The target was the bacterial pyrimidine 5'-nucleotidase YjjG.

Target sequence: MKTYRAILFDLFDTVVDFHAERLPQVRIGEQTLFSTSGVVYDVLREYAPHIAFDAFYDAFRESWRQIEARRKAELREYPSPVRFRRLLELLQLEALPEDVVERLVRAHMETWARGADLPEENRRLLVRARERFRLGLVSNFDHPPTARRILRDFGIHDLFETIVISAEVPWRKPHREIFFRALAPLGVSPREVLFVGDTFEADILGAKSIGMDAAWLNRRGEEVPDDGVDPDYVISRLDELAVVLGL

Starting nanobody, numbered sequentially along the chain: DVQLVESGGGLVQAGGSLRLSCAASGFTLSSARMYWGRQAPGKGREWVSGITYSGGTTAYASSVKGRFTISRDNAKNTLYLQMNNLKPEDTALYYCAKQENDGSSEQEDDYFLYWGQGTQVTVSS

Folding the sequences together gives this model.
Amino acid sequence: MKTYRAILFDLFDTVVDFHAERLPQVRIGEQTLFSTSGVVYDVLREYAPHIAFDAFYDAFRESWRQIEARRKAELREYPSPVRFRRLLELLQLEALPEDVVERLVRAHMETWARGADLPEENRRLLVRARERFRLGLVSNFDHPPTARRILRDFGIHDLFETIVISAEVPWRKPHREIFFRALAPLGVSPREVLFVGDTFEADILGAKSIGMDAAWLNRRGEEVPDDGVDPDYVISRLDELAVVLGL
Amino acid sequence: DVQLVESGGGLVQAGGSLRLSCAASGFTLSSARMYWGRQAPGKGREWVSGITYSGGTTAYASSVKGRFTISRDNAKNTLYLQMNNLKPEDTALYYCAKQENDGSSEQEDDYFLYWGQGTQVTVSS
């Protein structure tokens, strides 16, 4: 069994689960979805009551699509206000002041955060791992204050010696820079580190590309992608790391 | 083709129990987030319960927590809802649903659902 000095974790859907069903329900045509869009719309209506929900929703989706396409193409993170400024531009509301953008971001993020949950078995694993390993987080996320608030609310913030959130870097996984940003405070080489994450391209390919070992949290039971890179471990629940790490 | 076929509904007296089944085909049940929802007469469809894929994490609407239990049998590709201590307000058409776009990005704002045809539950006082 290989010995590591540090363990780096992905955050959402690895340490902290996301429960979309805790978001409000919105109906779009015959589709039902869990979405923050209704709450964001209620805030926007205070400033632009003439915008119908359907027109708002089209811009809400298009602003996200445009920013997501840039994230993928550039491996660069764009903070949440950038997306919501784009939303206002698409609605021809760009003259609204920046504090409106801030209100939209807050409404979205406070609503989105309702989906976060920390399984007790994950908390117990992290506490046990902290006794023997240095722990860090590496998250692709566009609003660092929300991520940090979630960690503090669950009482796990101080378990992590380093917390790297892509909007502060601003490179996102699998870009090598975000991983080195996490490694530097730990004073370890990549080969002394296990990276644990649920997203194969961002977490597994990213970690392996700089010489870390990788544990893939394969929650969906999918086959390992055939791209010539194998994870060092495959687990289906985070607490299975206890076996991997000899805890 | 994805299909979700609900069964196990019926008429039951208040305080009684029913177990609903949702037979899934066209996909592997364990690879998707699955939900139960319901629609009472004259009302919109509401979320009732959810279960994650292999992790088995469950969640419930406050109106049913402690009375309903969601589960799955991956070998049979079947989702279940055990409903205990039923109340007249639980009367509804019950649907199972598959989440369409799970796991694609941590910045997703919307989570689309594919619904089955439903099974009627009627709770008499």

All structures and changes in binding were predicted, not measured.

The binder bearing T52F was predicted to outperform the starting design. In CDR2, threonine had only grazed target H19 and R219, whereas phenylalanine lay against H19 and E21, probably filling space the smaller residue left open. Binder Y35 and W47 also gained hydrogen bonds to target E21. This variant became the reference, the design on which further mutations were made.

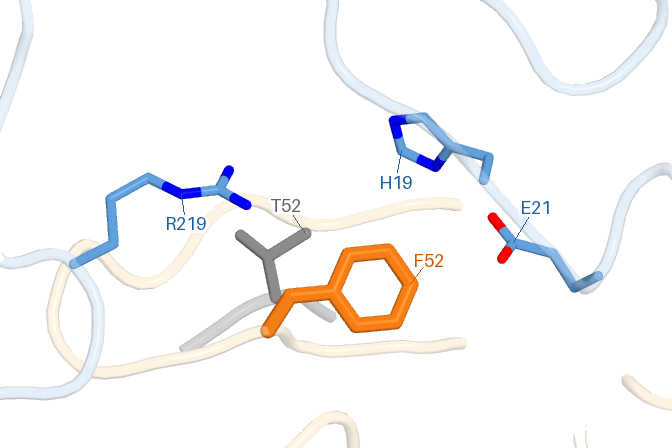
T52F beside target H19, E21 and R219, with the old side chain gray, the new one orange and target residues blue. In every panel, a dashed line is a polar contact in that particular model; a bond that most other predictions lack is treated as absent in the text.

For Q99I, the predicted verdict was a severely impaired binder. This CDR3 glutamine had only brushed target A20, and the variant could not be placed reliably on the target, so the contacts did not explain the loss.

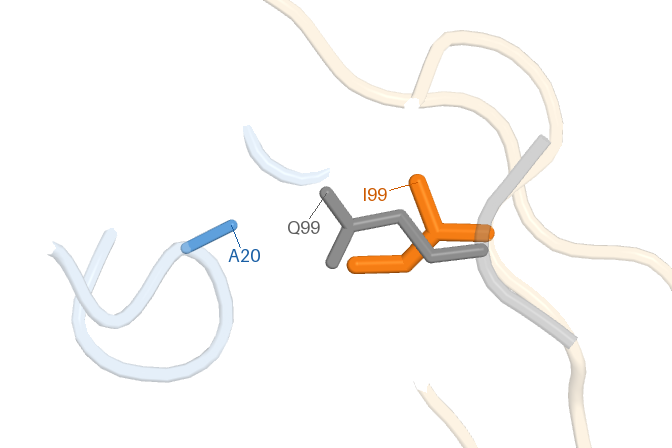
Q99I near target A20.

E108L appeared inconsequential for predicted binding and was not kept. Both residues at this CDR3 position rested on target W64 and hydrogen-bonded to target W112 through their backbone, and neither contact requires a charge.

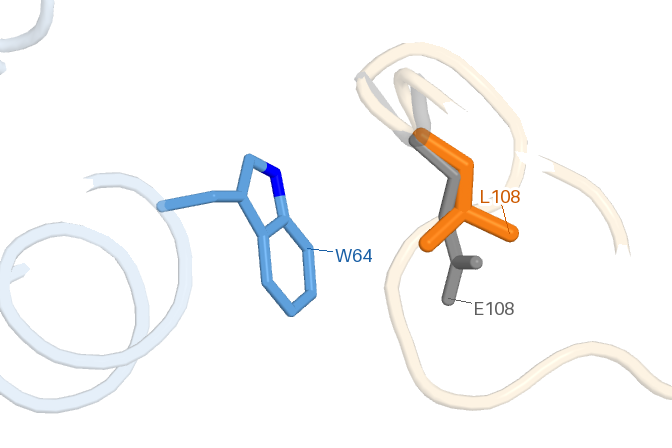
E108L beside target W64.

Carrying R33N/Y53Q/D109T, the modelled complex appeared less stable than the reference. In CDR3, T109 still touched target F60 and H108 but lost the salt bridge to R83 and hydrogen bonds to T36 and H108. In CDR1, N33 lost arginine's bond to the target F18 backbone, while CDR2 Q53 traded packing on target R219 for a hydrogen bond to R220. The missing aspartate was a plausible cause, though not an isolated one.

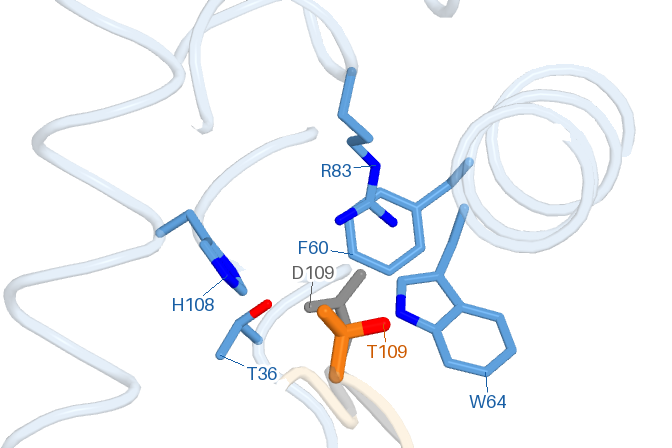
D109T among target T36, F60, R83 and H108.

The S54I/Y111F/F112E variant outperformed the reference in the prediction and replaced it. In CDR2, I54 kept a backbone bond to target R219 and added packing on R219 and G221. In CDR3, F111 sat among target F18, A20, L23 and F34 as tyrosine had, suggesting that this nonpolar pocket needed no hydroxyl. Binder E112 stayed on target L33 but left R61, which formed a salt bridge with binder E108. The gain could not be assigned to any one mutation.

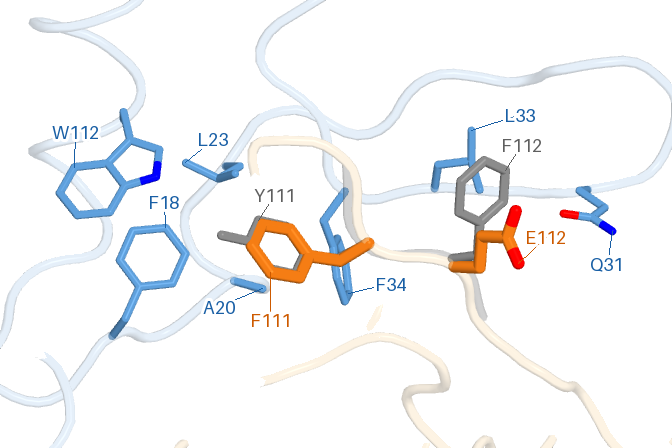
Y111F and F112E with target F18, A20, L23, L33 and F34.

The computed verdict on F111W was a much weaker binder. Tryptophan touched the same pocket residues and kept the backbone bond to target F34, although binder E108 lost its bridge to target R61. The contacts hardly explained so large a drop, but the double ring may have been too bulky for a site that accepted phenylalanine and tyrosine.

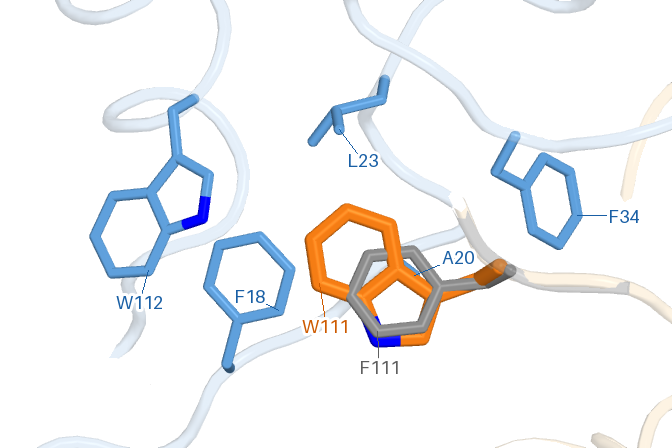
F111W among target F18, A20, L23 and F34.

D109E/F111Y/L113I appeared highly detrimental to predicted binding, and no dependable model of the complex emerged. In the reference CDR3, D109 had bridged target R61 and R83, and L113 had leaned on target F34. Since Y111 had been tolerated earlier, the longer acid at 109 or the altered branching at 113 seemed the likelier cause.

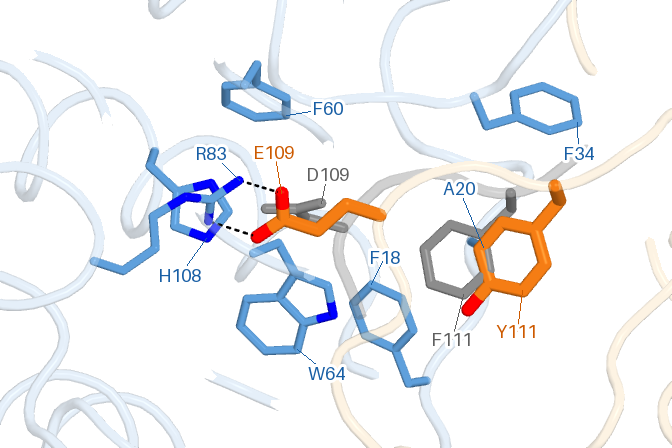
D109E and F111Y with target F18, F34, F60, R83 and H108.

With S31T, the predicted complex looked less stable than the reference. This CDR1 serine had hydrogen-bonded to the backbone of target R220, while threonine merely packed against that residue. Its extra methyl group may have turned the hydroxyl out of position.

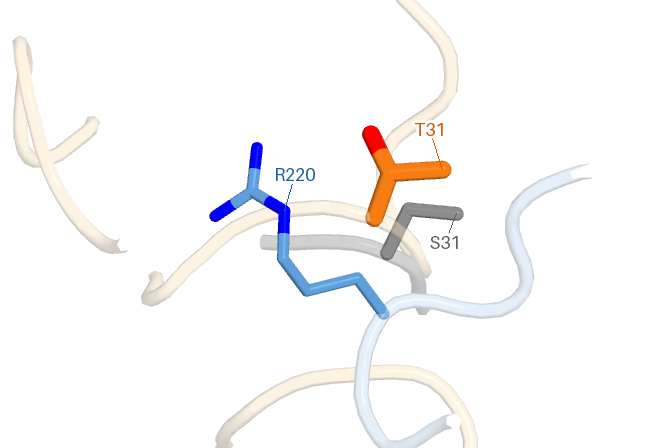
S31T beside target R220.

The binder bearing Y53F was predicted to perform like the reference, so Y53 stayed. Either ring lay against target R219 and R220, suggesting that the flat aromatic face, a good partner for arginine, mattered more than the hydroxyl.

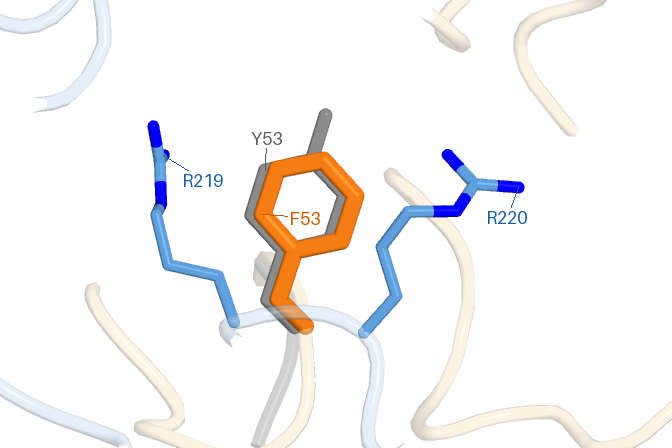
Y53F beside target R219 and R220.

For D110E, the prediction was an equivalent binder, and the reference stood. Both acids at this CDR3 position hydrogen-bonded to target Y57 and paired with target R61. Glutamate also reached target S35, with no evident benefit.

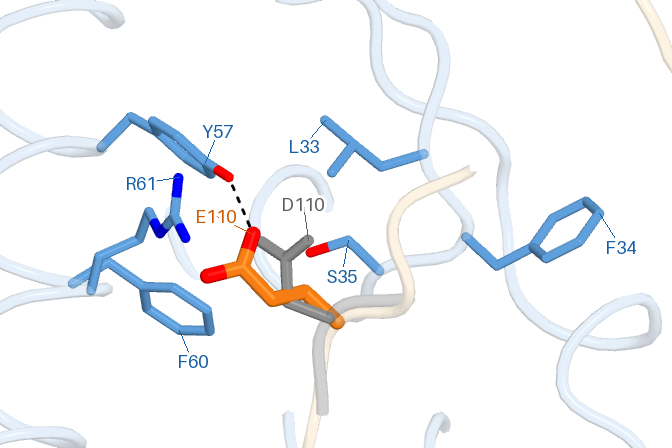
D110E with target S35, Y57 and R61.

Y35R/E108Y/D109S appeared very damaging to computed binding and left the binder's placement uncertain. It removed the CDR1 tyrosine that had contacted target E21 and F34, along with acids that had engaged target R61 and R83. Lost ring packing and lost charge pairing could both have contributed.

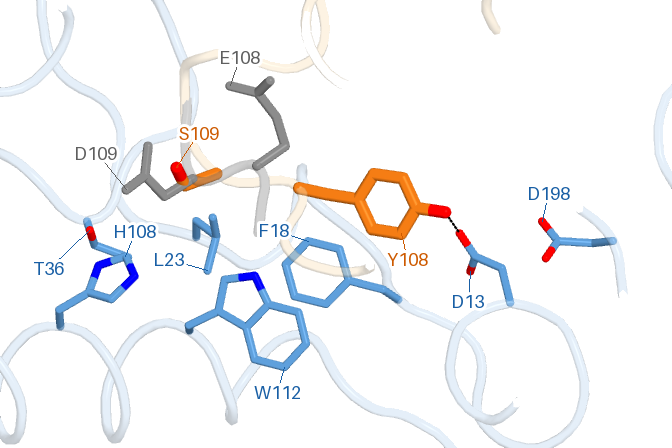
D109S and E108Y with target T36, H108 and W112.

Carrying E108L, now on the updated reference, the modelled complex again appeared about as stable. Leucine preserved the contacts with target W64 and W112 but gave up the salt bridge to R61, which therefore seemed dispensable. E108 was retained.

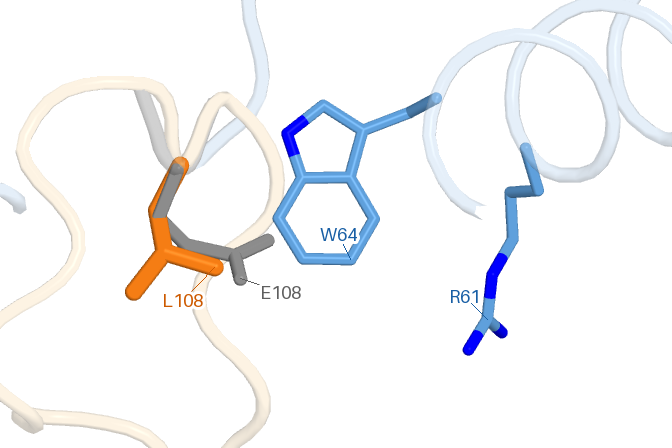
E108L beside target R61 and W64.

The S30G/Y53L/S105E variant was predicted to fall far short of the reference. In CDR3, S105 had hydrogen-bonded to target E68, and glutamate put a like charge beside that acid, although it also paired with target K72. Binder L53 lost the packing on target R220, and G30 in CDR1 lost a faint contact with target R219. Repulsion and the missing ring were both plausible causes.

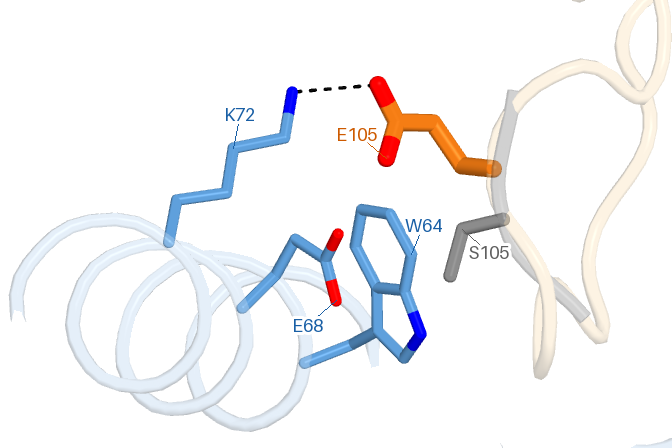
S105E with target W64, E68 and K72.

On S31K, the predicted verdict was an impaired binder. Lysine only skimmed target R220, G221 and E222 and, like threonine, forfeited the bond to the R220 backbone. That strengthened the case for a small hydrogen-bond donor here.

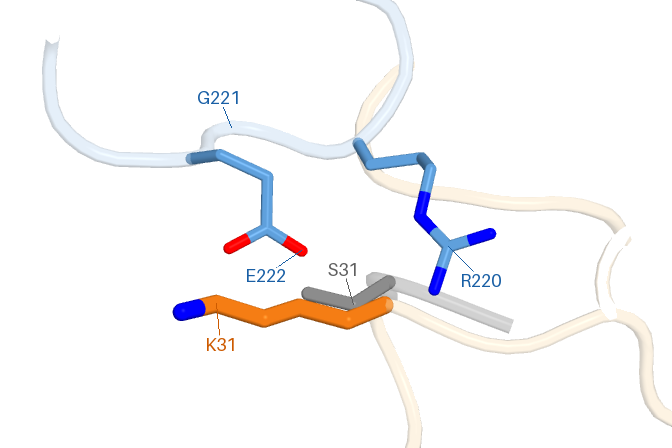
S31K near target R220, G221 and E222.

F52P/Y53E/Q107Y appeared strongly detrimental to predicted binding. Proline lost the packing on target H19 and E21. Meanwhile, binder E53 gained a salt bridge to target R219, and Y107 in CDR3 spread onto target W112 and F141 but lost glutamine's bond to the target N140 backbone. The new contacts did not compensate, and the earlier T52F result made the loss of F52 a likely contributor.

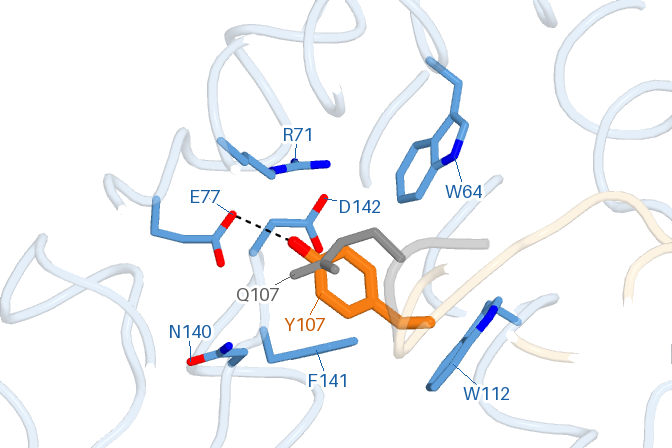
Q107Y among target R71, E77, W112, N140 and F141.

With D110T, the modelled complex appeared more stable, and this variant became the reference. Threonine surrendered the salt bridge to target R61 and the hydrogen bond to Y57, but still packed on both and gained packing and a hydrogen bond with target S35. A compact hydroxyl side chain apparently suited this spot better than either acid, perhaps because binder E108 and D109 already paired with target R61.

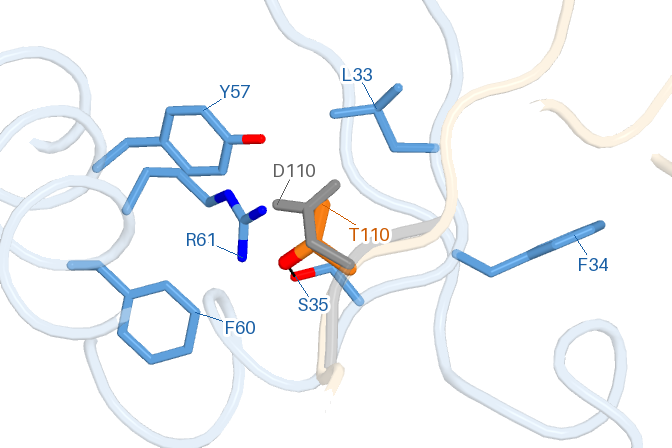
D110T with target S35, Y57 and R61.

The binder bearing T110F was predicted to underperform that reference. The ring reached target F60 and W64 but lost the bond to S35, and binder E108 and D109 both lost their bridges to target R61. Its bulk probably disturbed this polar network.

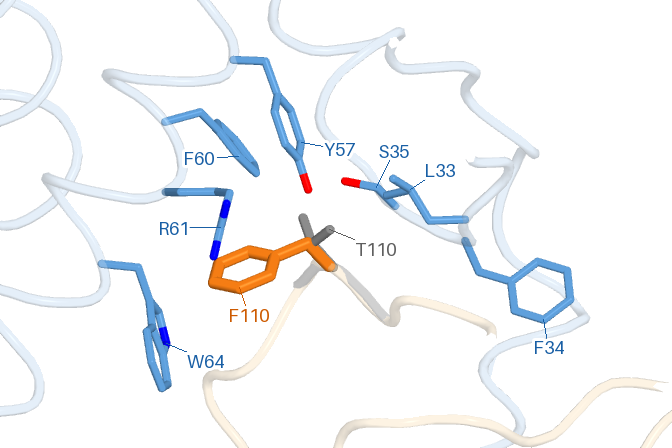
T110F among target S35, Y57, F60, R61 and W64.

The best design overall carried T52F/S54I/D110T/Y111F/F112E and was predicted to bind far better than the start, with a confidently modelled interface.

Final sequence: DVQLVESGGGLVQAGGSLRLSCAASGFTLSSARMYWGRQAPGKGREWVSGIFYIGGTTAYASSVKGRFTISRDNAKNTLYLQMNNLKPEDTALYYCAKQENDGSSEQEDTFELYWGQGTQVTVSS

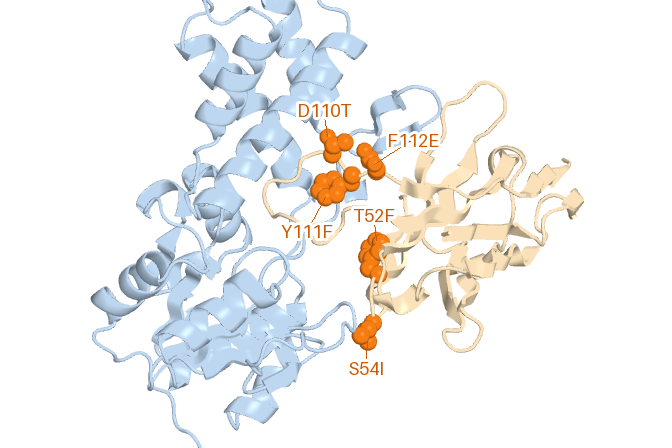
The whole final complex, with the target pale blue, the binder pale orange and side chains that differ from the start as orange spheres.

Taken together, the predictions favored a binder whose CDR3 carried much of the interface. They preferred a single aromatic ring at 111 among target F18, A20, L23 and F34, and threonine at 110 against target S35. They also supported keeping binder D109 between target R61 and R83, and binder Q107 by target E77 and N140, though these were only changed alongside other mutations. Outside CDR3, they favored phenylalanine at 52 over target H19 and E21, an aromatic ring at 53 along target R219 and R220, and serine at 31 for the target R220 backbone. Binder I54, F111 and E112 were shown to improve predicted binding only as a set, and position 108 accepted glutamate or leucine.

The predictions argued against tryptophan at binder position 111, phenylalanine at 110, larger residues at 31 and isoleucine at 99. More tentatively, they disfavored an acid at 105 facing target E68.